Scientist: The target is a phosphotransferase enzyme family protein from Actinoplanes atraurantiacus, with this sequence: MAYAGKHGFPVPEVFRAGGADLVMERLDGPTLAQALLAGDLTVDRGATILADLLRQLHDLPPMRDGETLVHLDVHPENVVLSQRGPVLIDWRNAGDGPADLDTALAALILAQVAVGAIDHELGSHAGELLDLFLERASGDPVRLLPEAVEIRRGQPTMSPEEIEQLSVAAARVRGVK

The starting minibinder is: SEAEALALQFIKSGDIQIFVSPDPSDKEILVRFKRSALDRLIALAGAKSDEEVQLELADFFNQQARENQ

Colleague: All the structures and binding effects here are computed, not measured, and may be mistaken.

Scientist: What does L55W do in the binder's third helix?

Colleague: Predicted binding is unchanged. Leu55 rests against the target's Val14 and Ala17. Tryptophan keeps Val14 but trades Ala17 for Ala2, while the binder's Asn62 loses touch with the target's Pro12. The extra bulk seems only to shift contacts around, so leucine stays.

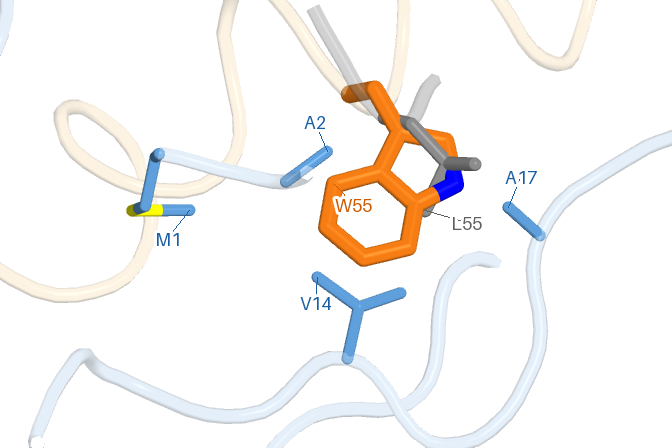
L55W near the target's Met1, Ala2, Val14 and Ala17, with the old side chain gray, the new one orange and target residues blue. Throughout, dashed lines are the polar contacts of just the one model drawn; the text follows the consensus of the predictions, so the two can differ.

Scientist: And E28D, in the binder's second strand?

Colleague: It leaves predicted binding as it was. The shorter aspartate keeps the charge and lies against the same target residues, Phe15 and Val23. The working design retains glutamate.

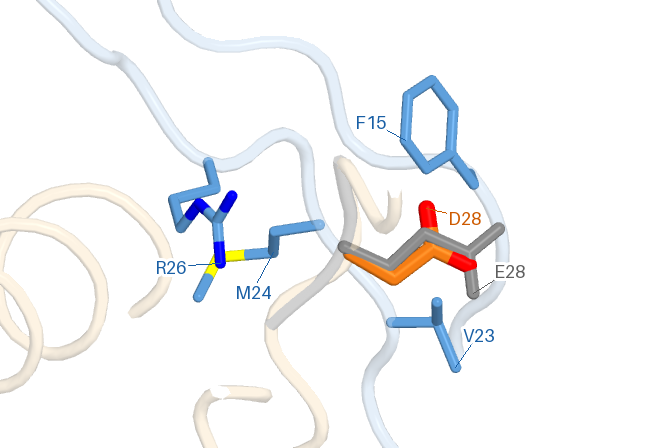
E28D with the target's Phe15, Val23, Met24 and Arg26.

Scientist: What about R32P, further along that strand?

Colleague: Predicted binding holds steady. Arg32 forms a salt bridge with the target's Asp21, whereas proline only grazes Ala20 and Asp21. The binder's Asp50 also gains contact with the target's Gly19. The salt bridge appears dispensable, but the swap is not adopted.

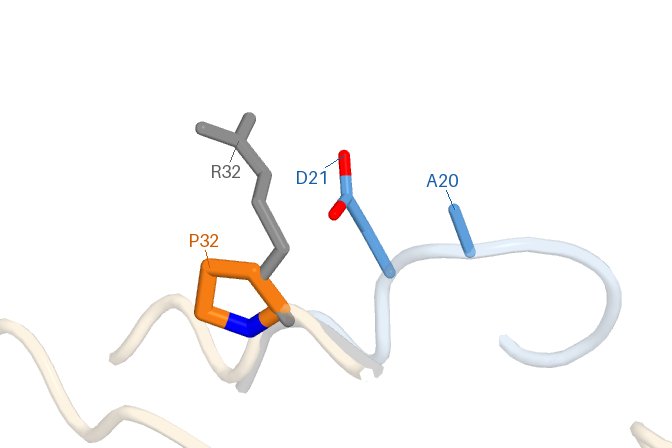
R32P beside the target's Ala20 and Asp21.

Scientist: How does S21E fare, in the loop before that strand?

Colleague: There is no change in predicted binding. The binder's residue 21 hydrogen-bonds to the target's Arg26 through its backbone, which glutamate does just as serine does. Serine remains.

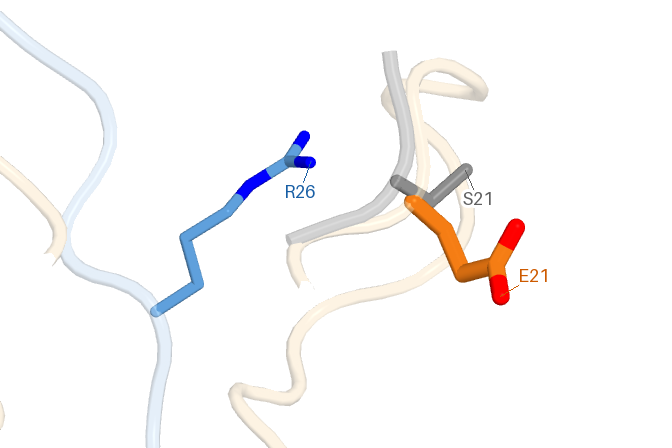
S21E next to the target's Arg26.

Scientist: Back in the third helix, what happens with N62F?

Colleague: This swap is predicted to improve binding. Asn62 touches the target's Pro12 and Met24 and hydrogen-bonds to the backbone of Glu25. Phenylalanine gives up that bond but reaches Leu27 and Ile89 as well as Pro12 and Met24. These neighbors are all nonpolar, so an aromatic ring probably suits them better than an amide does. That apparently outweighs the binder's Arg66 leaving the target's Val80, and the binder's Lys27 nearing the target's like-charged Arg26. Phe62 joins the working design.

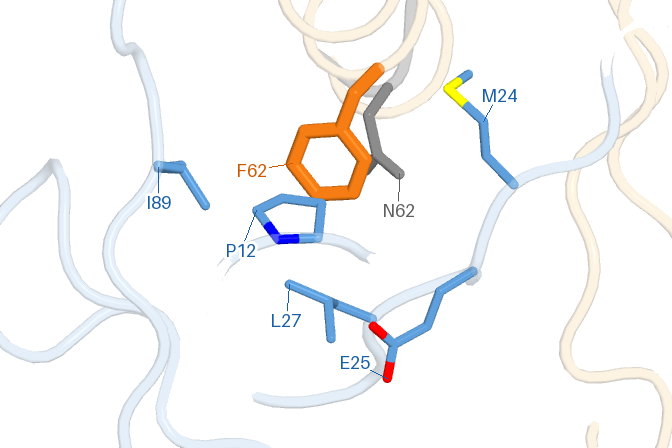
N62F among the target's Pro12, Met24, Glu25, Leu27 and Ile89.

Scientist: What does V53A do in the same helix?

Colleague: Predicted binding stays level. Neither valine nor alanine makes lasting contact with the target. The binder's Lys27 is no longer close to the target's Arg26, with no evident benefit. Valine is kept.

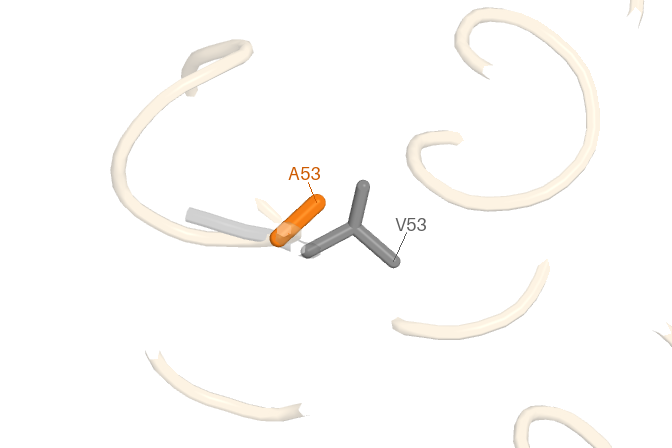
Close-up of V53A, with no target residue near enough to be drawn.

Scientist: And Q63M, right beside Phe62?

Colleague: Predicted binding is improved. Gln63 lies against the target's Asp90, and methionine holds that contact while adding Ile89. Its flexible, nonpolar chain likely extends the hydrophobic patch around the binder's Phe62. The working design now carries both Phe62 and Met63.

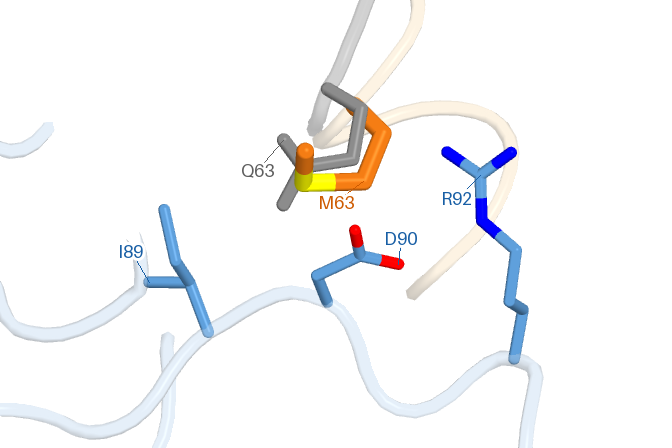
Q63M with the target's Ile89, Asp90 and Arg92.

Scientist: What comes of Q54L, earlier in that helix?

Colleague: Predicted binding is about the same. Gln54 hydrogen-bonds to the target's backbone at Gly18 and Gly19 and touches Leu22. Leucine cannot form those bonds, but sits against Ala17 and Leu22, and the binder's Leu38 meets the target's Ala20. Meanwhile, the binder's Phe33 loses the target's Leu22, and its Asp50 loses Gly18 and the bond to Gly19. New nonpolar contacts may offset the losses. Glutamine stays.

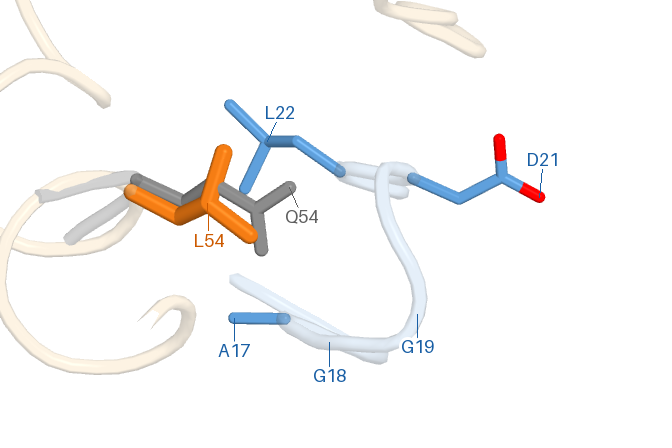
Q54L near the target's Ala17, Gly18, Gly19, Asp21 and Leu22.

Scientist: What about Q54T at that position?

Colleague: Threonine is predicted to weaken binding. It loses glutamine's hydrogen bonds and only brushes the target's Ala17 and Leu22. The binder's Phe33 and Asp50 give up the same contacts as with leucine, but this shorter side chain seems to offer little in return. The working design keeps Gln54.

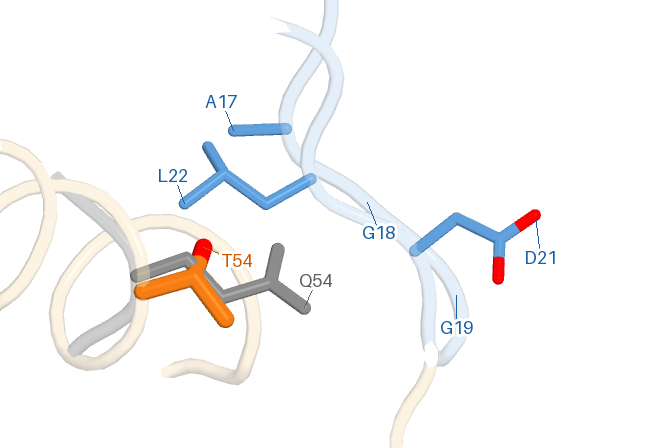
Q54T near the target's Ala17, Gly18, Gly19, Asp21 and Leu22.

Scientist: Returning to the binder's loop, what does S21N do?

Colleague: It makes no difference to predicted binding. Asparagine preserves the backbone hydrogen bond to the target's Arg26, as glutamate does, which suggests the side chain matters little here. Ser21 stays.

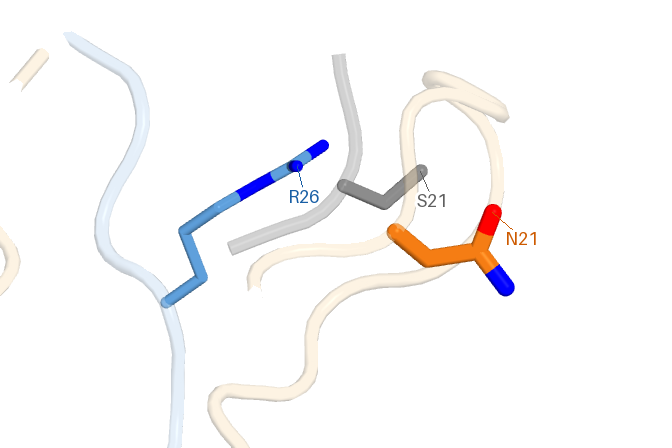
S21N next to the target's Arg26.

Scientist: How does M63W compare with the working design?

Colleague: Predicted binding is sharply reduced. Methionine fits against the target's Ile89 and Asp90, while tryptophan leaves both and merely skims Arg92. The binder's Arg66 also loses the target's Ile89. There are gains: the binder's Asp59 and Arg66 hydrogen-bond to the target's backbone at Asp90 and Leu27, respectively, and its Phe61 reaches the target's Met24. These evidently do not compensate. The rigid double ring is probably too bulky to sit where methionine does, so Met63 is retained.

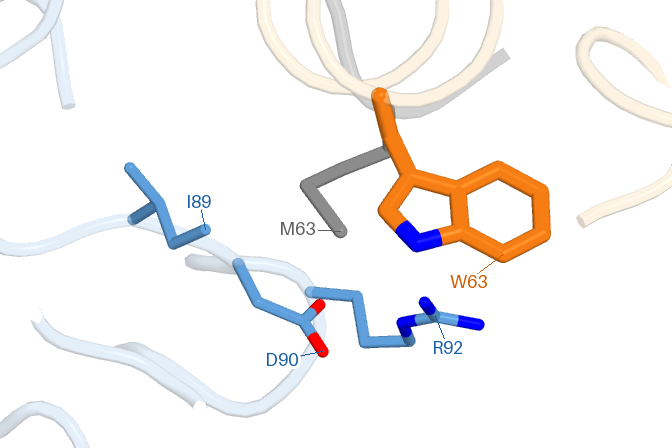
M63W with the target's Ile89, Asp90 and Arg92.

Scientist: And E51T, near the start of that helix?

Colleague: Predicted binding is unaffected. Glu51 leans on the target's Ala17, and threonine makes only faint contact with Ala17 and Gly18. That contact seems to contribute little. Glutamate remains.

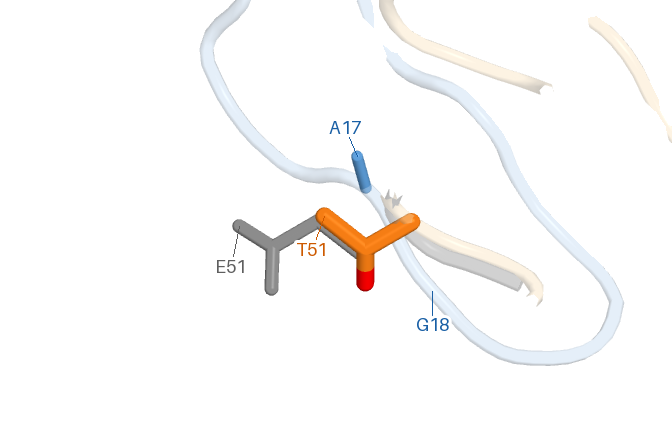
E51T beside the target's Ala17 and Gly18.

Scientist: What happens with F33V, in the second strand?

Colleague: Valine is predicted to impair binding. It preserves the backbone hydrogen bond with the target's Ala20 but loses phenylalanine's contact with Leu22. It is nonpolar, yet presumably too short to cover that leucine. Phe33 stays.

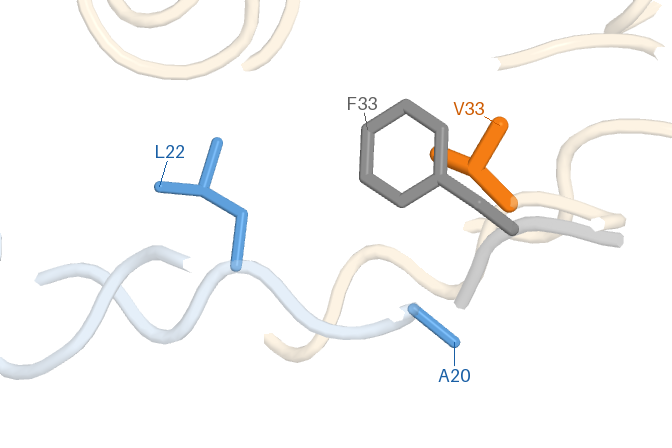
F33V with the target's Ala20 and Leu22.

Scientist: And F33K there?

Colleague: Predicted binding is reduced. Lysine keeps the backbone pairing with the target's Ala20 and adds a side-chain hydrogen bond to that residue's backbone. However, the Leu22 contact disappears, and the binder's Gln54 loses its bond to the target's Gly18. Taken with valine, this suggests the site needs both reach and nonpolar surface. Phenylalanine is kept.

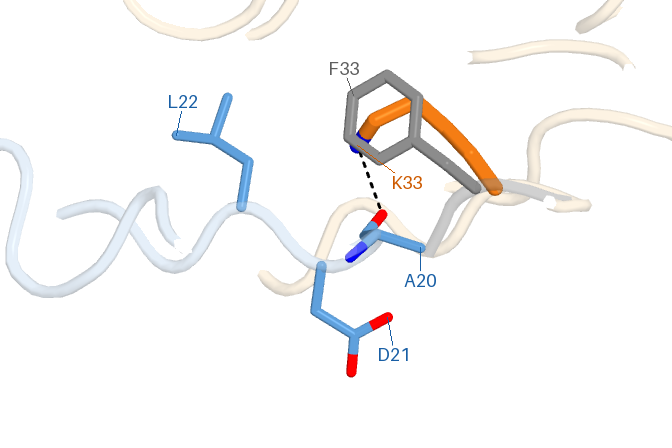
F33K with the target's Ala20, Asp21 and Leu22.

Scientist: What does E51L do in the third helix?

Colleague: Predicted binding is essentially unchanged. Leucine takes over glutamate's contact with the target's Ala17, while the binder's Leu55 loses its own contact there. With charged, small polar and nonpolar residues all faring alike, position 51 looks tolerant. Glu51 stays.

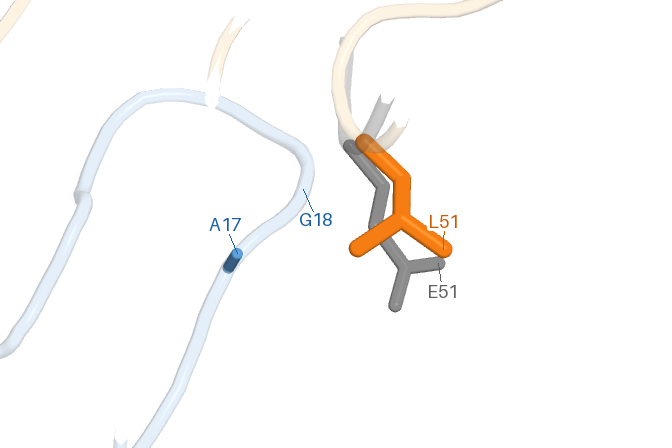
E51L beside the target's Ala17 and Gly18.

Scientist: How about V31K, in the second strand?

Colleague: That swap is predicted to weaken binding greatly. Val31 pairs backbones with the target's Leu22 and lies against it. Lysine does both and also reaches Met24, but it brings a charge among nonpolar side chains, which is probably costly.

The surroundings shift too. The binder's Ile29, Phe33 and Asp50 lose side-chain interactions with the target's Met24, Leu22 and Gly19, respectively. The binder's Glu4 gains a salt bridge to the target's Arg92, its Ala58 touches Met24, and its Arg66 bonds to the backbone of Gly29, apparently without making up the loss. Valine stays.

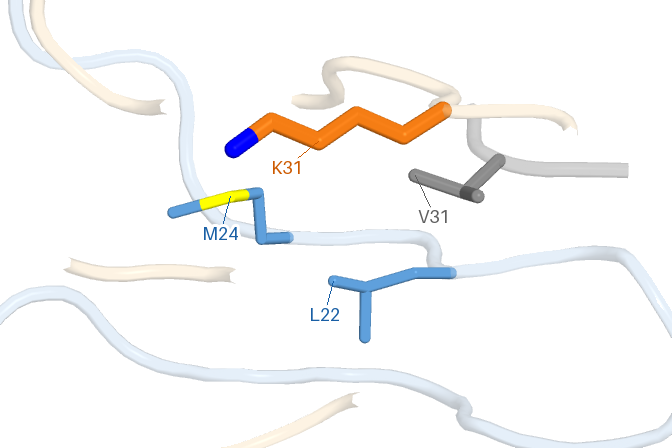
V31K against the target's Leu22 and Met24.

Scientist: Which design is best overall?

Colleague: The one carrying N62F and Q63M, whose predicted binding is greatly improved over the start, with a confidently modelled interface. Its sequence is: SEAEALALQFIKSGDIQIFVSPDPSDKEILVRFKRSALDRLIALAGAKSDEEVQLELADFFFMQARENQ

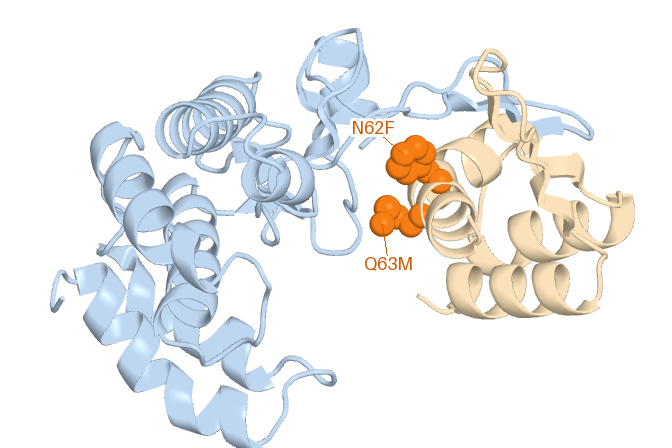
The whole final complex, with the target pale blue, the binder pale orange and the side chains that differ from the start shown as orange spheres.

Scientist: So what does this target want from a binder?

Colleague: The predictions favor a binder strand paired with the target's backbone from Ala20 to Arg26, alongside a helix that covers the nearby nonpolar surface. On the strand, they favor compact, nonpolar Val31 and large, aromatic Phe33, both against the target's Leu22.

On the helix, they favor an aromatic ring at position 62, facing the target's Pro12, Met24, Leu27 and Ile89, and a flexible nonpolar chain at 63, against Ile89 and Asp90. Position 54 appears to need enough reach, whether for glutamine's hydrogen bonds or leucine's nonpolar contacts. Binder positions 21, 28, 32, 51, 53 and 55 tolerate the swaps tried without a predicted gain.

The predictions argue against lysine at 31 or 33, shortening to valine at 33 or threonine at 54, and a side chain as bulky as tryptophan at 63.